# Mutating a minibinder against a Leptospira helix-turn-helix protein

An arginine, flanked in sequence by two isoleucines, stood out on the N-terminal strand of the target, a DNA-binding helix-turn-helix protein from Leptospira. A 63-residue minibinder was modelled against this site. All structures were computed, and each change in binding reflects a prediction of how well the variant met the target, with nothing measured.

Target sequence: MSDLIRIFWSNKESPETYTVLPGEECVIGVQTKGRIFLHSGKQSKNLSKAGITGILRGPRTFFSEKNTKSLLVYISPLLLSRMITVPMDQISDSSLSLEDLFPKEVIFRLMADCEEADYKGLDVSRTLEKFRHLLPVKEEKEKFIREAVLRIKSSLGEIGIKGLAEDLGISQSSLERGFRSRVGLSPKEYTGLIRFRNIFKFYNSSSSLTELALEAGYYDQAHFIREFKKKTGFSPKQWFRRNANSGLDLSF

Starting binder: GIRRATKRQRKFLKEDLGIDAPEDALVVPLDDDEEQGLILIVYKNAKGENEIWVIPGRLLRGR

Backbone model:
Amino acid sequence: MSDLIRIFWSNKESPETYTVLPGEECVIGVQTKGRIFLHSGKQSKNLSKAGITGILRGPRTFFSEKNTKSLLVYISPLLLSRMITVPMDQISDSSLSLEDLFPKEVIFRLMADCEEADYKGLDVSRTLEKFRHLLPVKEEKEKFIREAVLRIKSSLGEIGIKGLAEDLGISQSSLERGFRSRVGLSPKEYTGLIRFRNIFKFYNSSSSLTELALEAGYYDQAHFIREFKKKTGFSPKQWFRRNANSGLDLSF
Amino acid sequence: GIRRATKRQRKFLKEDLGIDAPEDALVVPLDDDEEQGLILIVYKNAKGENEIWVIPGRLLRGR
Repeated sequence: MSDLIRIFWSNKESPETYTVLPGEECVIGVQTKGRIFLHSGKQSKNLSKAGITGILRGPRTFFSEKNTKSLLVYISPLLLSRMITVPMDQISDSSLSLEDLFPKEVIFRLMADCEEADYKGLDVSRTLEKFRHLLPVKEEKEKFIREAVLRIKSSLGEIGIKGLAEDLGISQSSLERGFRSRVGLSPKEYTGLIRFRNIFKFYNSSSSLTELALEAGYYDQAHFIREFKKKTGFSPKQWFRRNANSGLDLSF
Repeated sequence: GIRRATKRQRKFLKEDLGIDAPEDALVVPLDDDEEQGLILIVYKNAKGENEIWVIPGRLLRGR
């Protein structure tokens, strides 16, 4: 049983407004330089310097100041659920301070270590070595949720939730409760997320919308368009036309 | 301590866990008791990004 973590520096030399699409992972961000703001309508709110964004159900728009540098840690919700005491659905669609989830002294040490690594140009792997004593991981509970996640992913989002619960030998309510606690979405919502993410695995510039929808596991083109708009704010045609020369901009 | 993954370990990682670790992958124990704790498998992917797999240390016992 394994969990993937991805870690890298993000350097925004110019001021930038950018949109983050729904992804399968939570994101921890530590800003060593500059500031990032969350845009909500006409309002703009400062993100915590050491923060976490849970799994998103829809697009989220941010603005970074000139010369903003961040260490980004993409972490599976299953691993994160073993590091915090609150259910994962308490952080879904949210951007919180890490101090809301971890002791302040742990977060202060994390920030200091990230700033030192930035200043000295140290490899991320050496920074991780310093963190291993600061981030205790609890024994995994409800291991059937990990199996459920794997089955949803391997089905490319086409598995029915009732059938999944039956195959695992558990009640649908136990599956629902465990998913909200360990993943932060309902099983149905997570299945839809996997289906959405598969669009970008199957996208070919010569693909018809009908072909893409079916390959990604949507019932039909209308279902695909509705769900795509929900997760991106644009129709598939609008999205791919807008992004034709920039490649896939889902940075995960 | 921190060490390069052996050929046997990389074979196990690929065949049993689906982790295609390159020859320069590092094994980073998170606990002094490596069997009871967690181990990181650390390497750079083709994009130059760090990928880190968290696995139970007991899975590498004797490899």

The binder's third strand initially paired with that target strand, with backbone hydrogen bonds joining binder N50, I52 and V54 to target I7, I5 and D3, respectively. Binder P29 and L30, in a loop, met target R132. Each step mutated the parent, meaning the best design up to that point, and all mutations were in the binder.

## 1. L38V

The first mutation evaluated was L38V, and the variant was predicted to bind more loosely than the parent. L38, on the binder's second strand, had rested against target V137, whereas the valine variant could not be placed reliably. Valine is shorter and branches closer to the backbone, so it may have lacked the reach for that target loop.

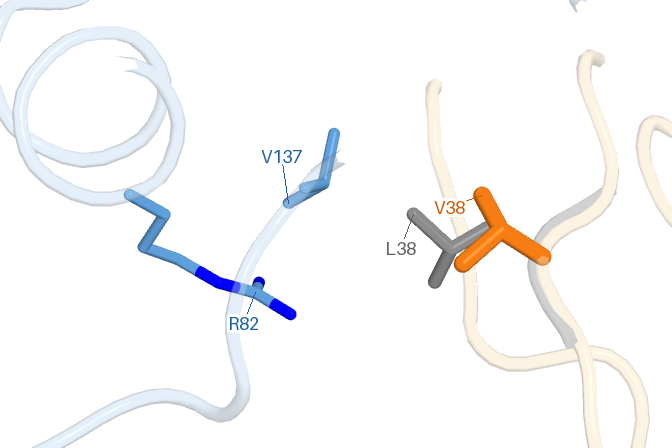
L38V laid onto the parent's pose, with the old side chain gray, the new one orange, and target R82 and V137 blue. Here and below, any dashes link polar atoms that lie close in one sampled model; the text counts only contacts that most of the models share.

## 2. I19K

For predicted binding, I19K was very harmful. I19 sat in a binder loop without a stable target contact, yet lysine there left the whole complex uncertain. The contacts did not explain this, though the isoleucine may have supported the binder's own fold.

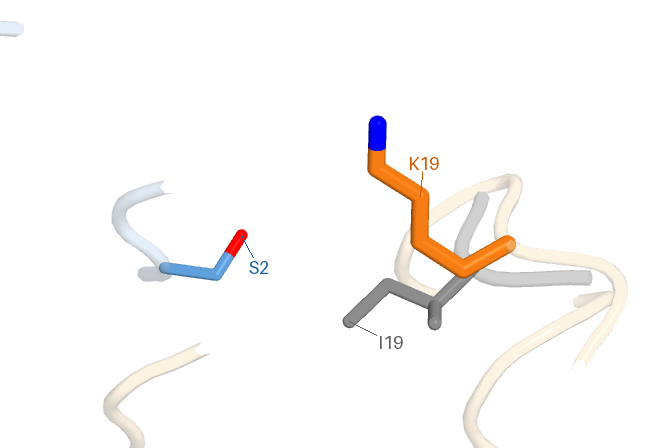
I19K superimposed on the parent's pose, with target S2.

## 3. W53Y

W53Y: a much worse binder, by prediction. On the binder's third strand, W53 had spread over target S2, D3 and L4, and with tyrosine no dependable binding mode emerged. An aromatic ring alone was apparently insufficient, perhaps because tyrosine covers less surface than tryptophan.

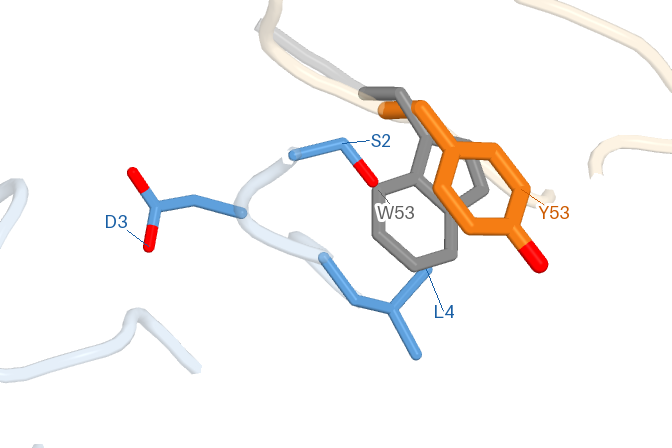
W53Y beside target S2, D3 and L4.

## 4. L30F+K44I+W53R

This step tested L30F+K44I+W53R, and the result was a far looser predicted binder than the parent. Binder L30 had leaned on target R132, second-strand K44 had grazed target D123, and W53 had covered the target's N-terminal residues. The variant had no trustworthy placement. Losing the tryptophan was a plausible cause given step 3, but the mutations could not be separated.

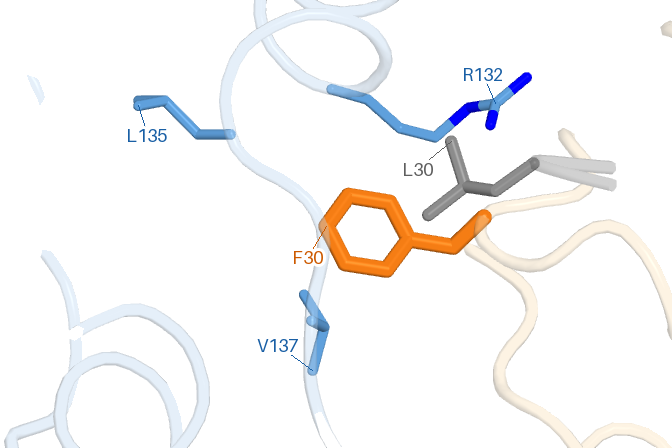
L30F with target R132, L135 and V137.

## 5. L17D+N50S+W53E

For modelled binding, L17D+N50S+W53E was harmful. L17, in the binder's first helix, had only brushed target M1, while N50 had bonded to the backbone of target I7 and touched target V124. The new contacts were unresolved. Swapping hydrophobic L17 and W53 for acids may have cost packing, although nothing in the contacts showed why the loss was milder than with W53Y alone.

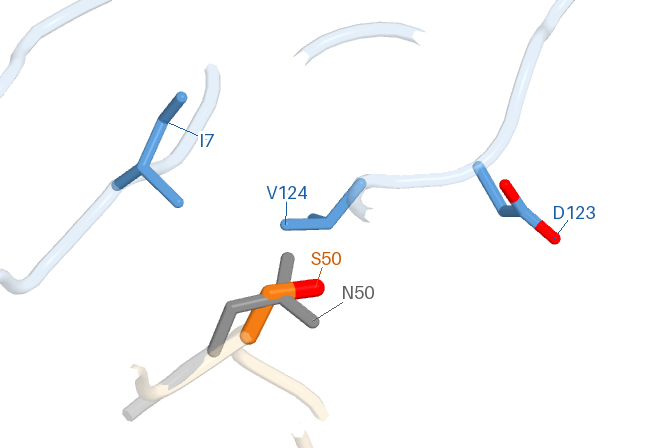
N50S near target I7, D123 and V124.

## 6. L30I+I52T+V54F

L30I+I52T+V54F: a much worse predicted binder. Besides the loop contact of L30, this disturbed the middle of the paired strand, where binder I52 had nestled among target I5, I7 and L128, and binder V54 against target I5 and L79. No convincing complex formed. Threonine may have been too polar for this hydrophobic patch, or phenylalanine too bulky, but neither was tested alone.

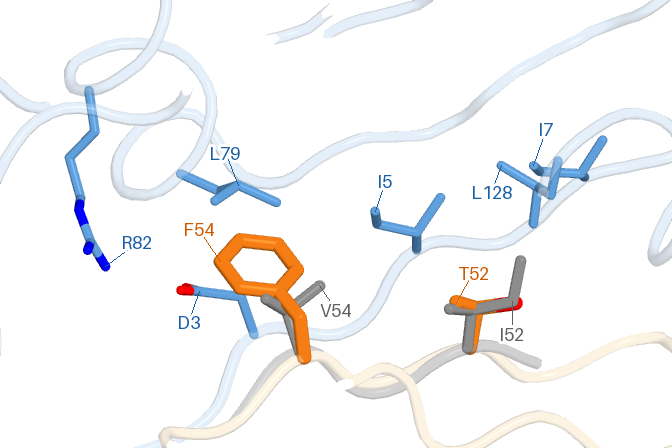
I52T and V54F laid onto the parent's pose, among target D3, I5, I7, L79, R82 and L128.

## 7. D16E+Q36K+I55N

Next came D16E+Q36K+I55N, and the variant was predicted to bind more tightly than the parent. On the binder's third strand, I55 had lain against target S2, and N55 hydrogen-bonded to it instead. Binder positions 16, in the first helix, and 36, in a loop, had no lasting target contact before or after.

Elsewhere, binder E49 gained a salt bridge to target R6, binder L38 met target P136, and binder N50 settled against target I7, while binder P29 and L30 let go of target R132. This suggested a shift in how the binder sat, for which no single mutation could be credited. All three were carried forward in the new parent.

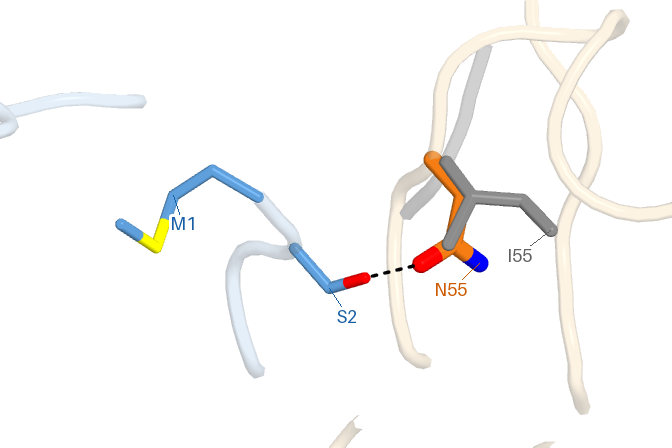
I55N beside target M1 and S2.

## 8. L40I

For computed binding, L40I was very harmful. L40, on the binder's second strand, had contacted target L128, and the variant could not be positioned with confidence. Isoleucine matches leucine in size and is similarly hydrophobic, so the position of the branch probably mattered.

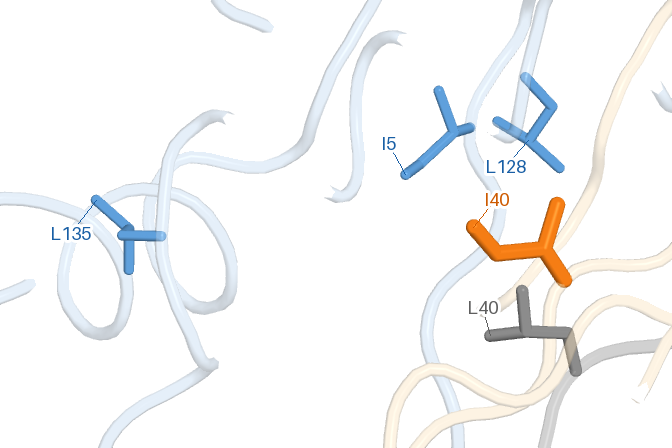
L40I with target I5, L128 and L135.

## 9. V54K

V54K: a far worse binder in the prediction. Binder V54 had paired its backbone with target D3 and tucked its side chain against target I5 and L79. The lysine variant found no reliable pose, plausibly because burying a long, charged side chain among those hydrophobic residues is costly.

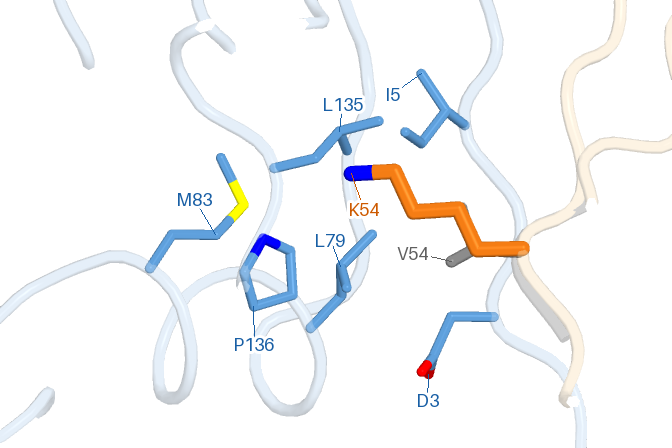
V54K overlaid on the parent's pose, with target D3, I5, L79, M83, L135 and P136.

## 10. L38A

The mutation under evaluation was L38A, and it gave a far looser predicted binder than the parent. Binder L38 had by now been resting on target P136, and with alanine the arrangement became uncertain. Both shorter residues tried here fared worse, which suggested that leucine's length was needed to reach the target loop.

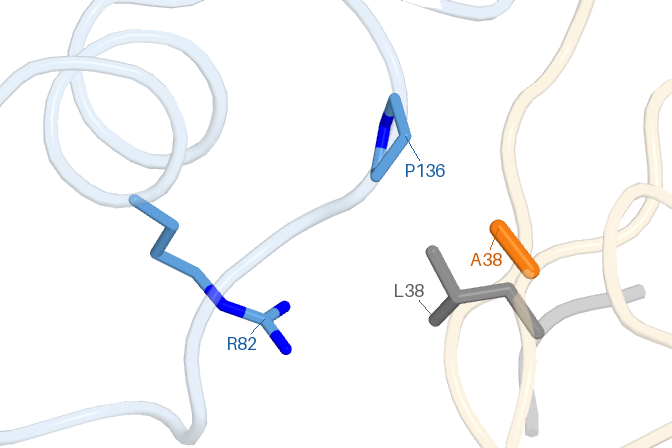
L38A near target R82 and P136.

## 11. I19T+E49G+I52W

For predicted binding, I19T+E49G+I52W was severely harmful. Binder I19 had skimmed target S2, binder E49 had engaged target R6 and F8, and binder I52 had held target I5 through its backbone and I7 through its side chain. The variant's contacts could not be assigned. Glycine removed a charge and may have loosened the strand, while tryptophan may have crowded it, but the blame could not be divided.

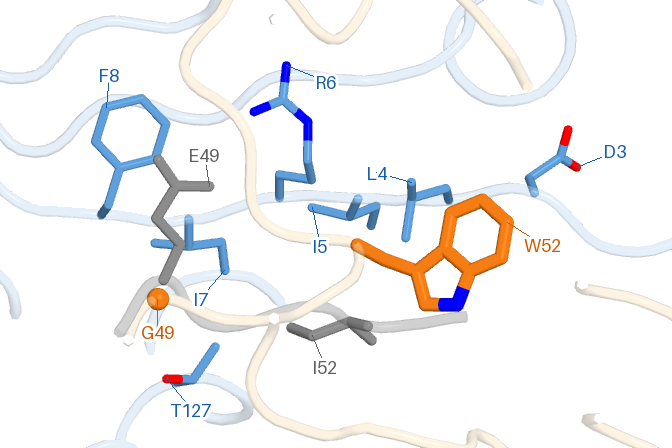
I52W and E49G laid onto the parent's pose, along target D3 to F8 and near target T127.

## 12. L30M+K44L+E51N

L30M+K44L+E51N: a much worse modelled binder. In the parent, L30 had lightly touched target L135, K44 had formed a salt bridge with target D123, and E51 had lain against target L4. No clear pose survived. Leucine could not keep the salt bridge and asparagine offered less chain for packing, so either might have contributed.

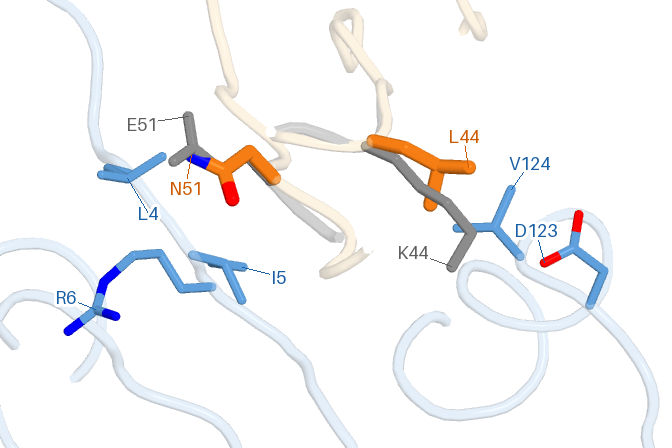
E51N and K44L superimposed on the parent's pose, with target L4, I5, R6, D123 and V124.

## 13. E49T

E49T was evaluated alone, and the variant was expected to bind far more loosely than the parent. On the binder's third strand, E49 had paired its charge with target R6 while lying against target F8. Threonine suits strands but is short and neutral, so the loss of those contacts probably lay behind the poorly defined complex.

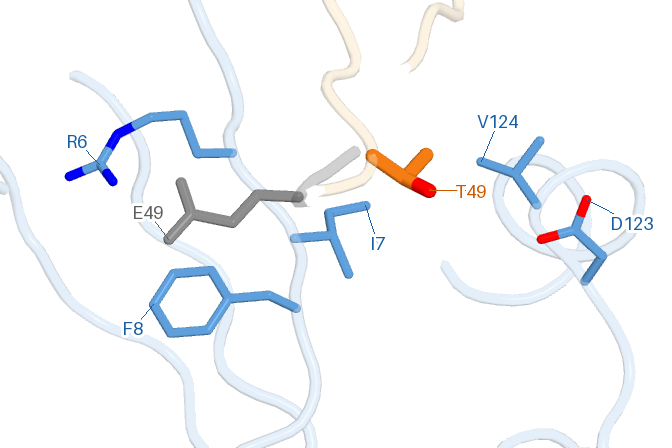
E49T overlaid on the parent's pose, near target R6, I7, F8, D123 and V124.

## 14. I52M

For computed binding, I52M was harmful. Binder I52 had bonded to the backbone of target I5 and pressed against target I7, whereas the methionine variant lacked a secure placement. Methionine remained hydrophobic but was more flexible, and isoleucine's beta branch may have helped keep the strand in shape for pairing.

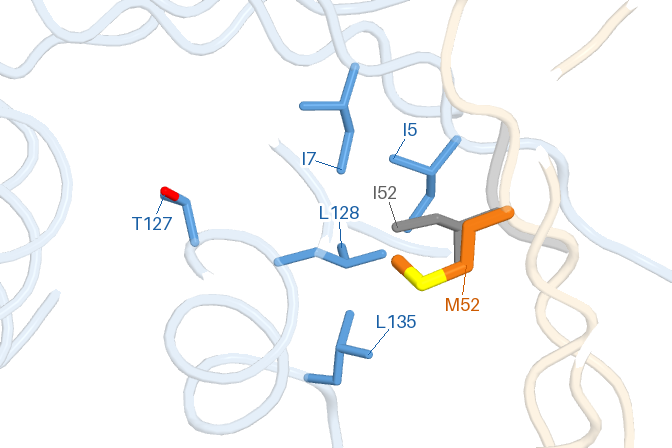
I52M among target I5, I7, T127, L128 and L135.

## 15. E49I

E49I: a far worse predicted binder. The contacts of binder E49 with target R6 and F8 again gave way to an uncertain complex. Isoleucine could in principle have packed against the phenylalanine, but it had no charge for the arginine. Together with the threonine and glycine variants, this pointed to a need for the salt bridge.

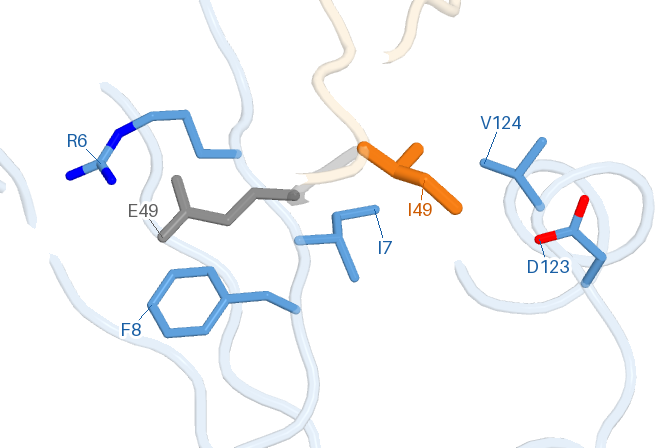
E49I laid onto the parent's pose, near target R6, I7, F8, D123 and V124.

## 16. E51M

This step evaluated E51M, and the result was a tighter predicted binder than the parent. On the binder's third strand, E51 had contacted target L4, while M51 lay against both target L4 and R6, although binder I52 lost its packing with target I7. Methionine probably suited the leucine and the hydrocarbon stem of the arginine, whose charge was already met by binder E49. The mutation was carried forward.

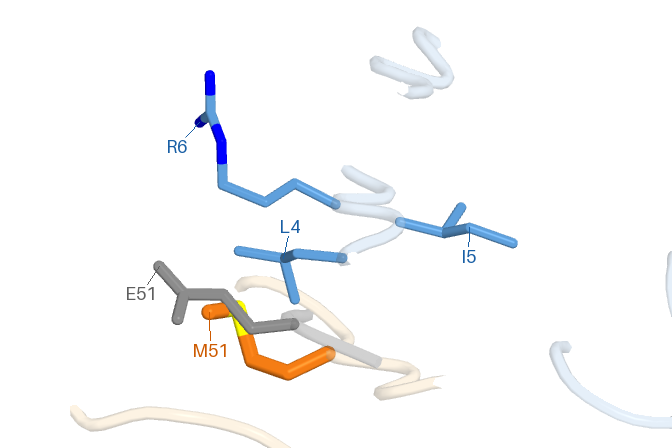
E51M beside target L4, I5 and R6.

## 17. N55I

For predicted binding, N55I was beneficial. Restoring the binder's original isoleucine exchanged the hydrogen bond to target S2 for packing against the same residue, and binder V54 lost touch with target L79. Isoleucine's preference for strands may have outweighed an exposed hydrogen bond. This hinted that the gain in step 7 had come from D16E, Q36K or both, though the background had since changed. The reversion was kept.

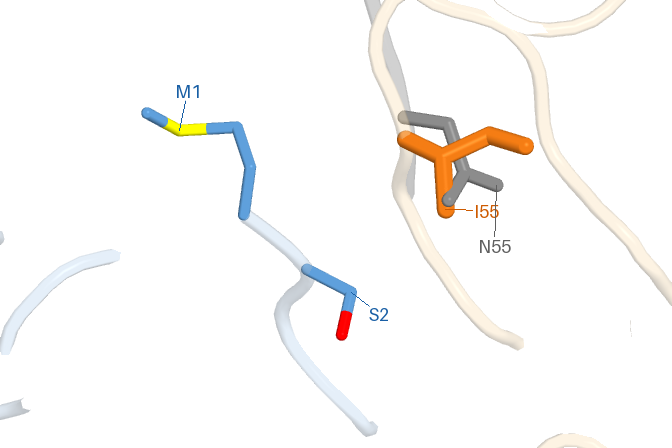
N55I beside target M1 and S2.

## The best design and what the target wants

Step 17 produced the best design overall, which differed from the start by D16E+Q36K+E51M. It was predicted to bind far better than the starting binder, and its interface was modelled with confidence.

Final binder: GIRRATKRQRKFLKEELGIDAPEDALVVPLDDDEEKGLILIVYKNAKGENMIWVIPGRLLRGR

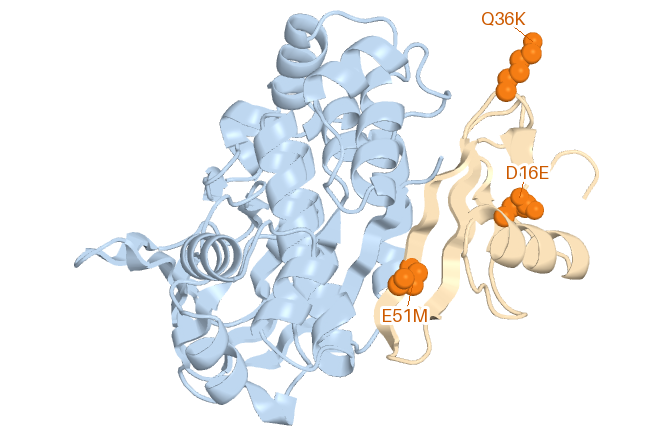
The whole final complex, with the target pale blue, the binder pale orange, and the side chains that differ from the start as orange spheres.

The predictions favored a binder strand that paired with target I7, I5 and D3 through the backbones of N50, I52 and V54. Along it, they favored an acid at 49 for target R6, methionine at 51 over target L4 and R6, tryptophan at 53 over target S2 and L4, and beta-branched hydrophobic residues at 52, 54 and 55.

Beside the strand, they favored leucines at binder positions 38 and 40, which in the final model joined binder L30 in covering the target loop from L135 to E139. Salt bridges from binder D31 to target K138 and from binder R58 to target E139 edged this patch, though neither position was mutated and R58 also lay near the like charge of target K143.

The changes to avoid, by prediction, were shortening binder L38, moving the branch of L40, replacing W53, removing the acid at 49, making 52 more flexible, and putting lysine at 54 or 19. Even conservative swaps weakened predicted binding, which suggested that side-chain shape mattered here as well as hydrophobicity.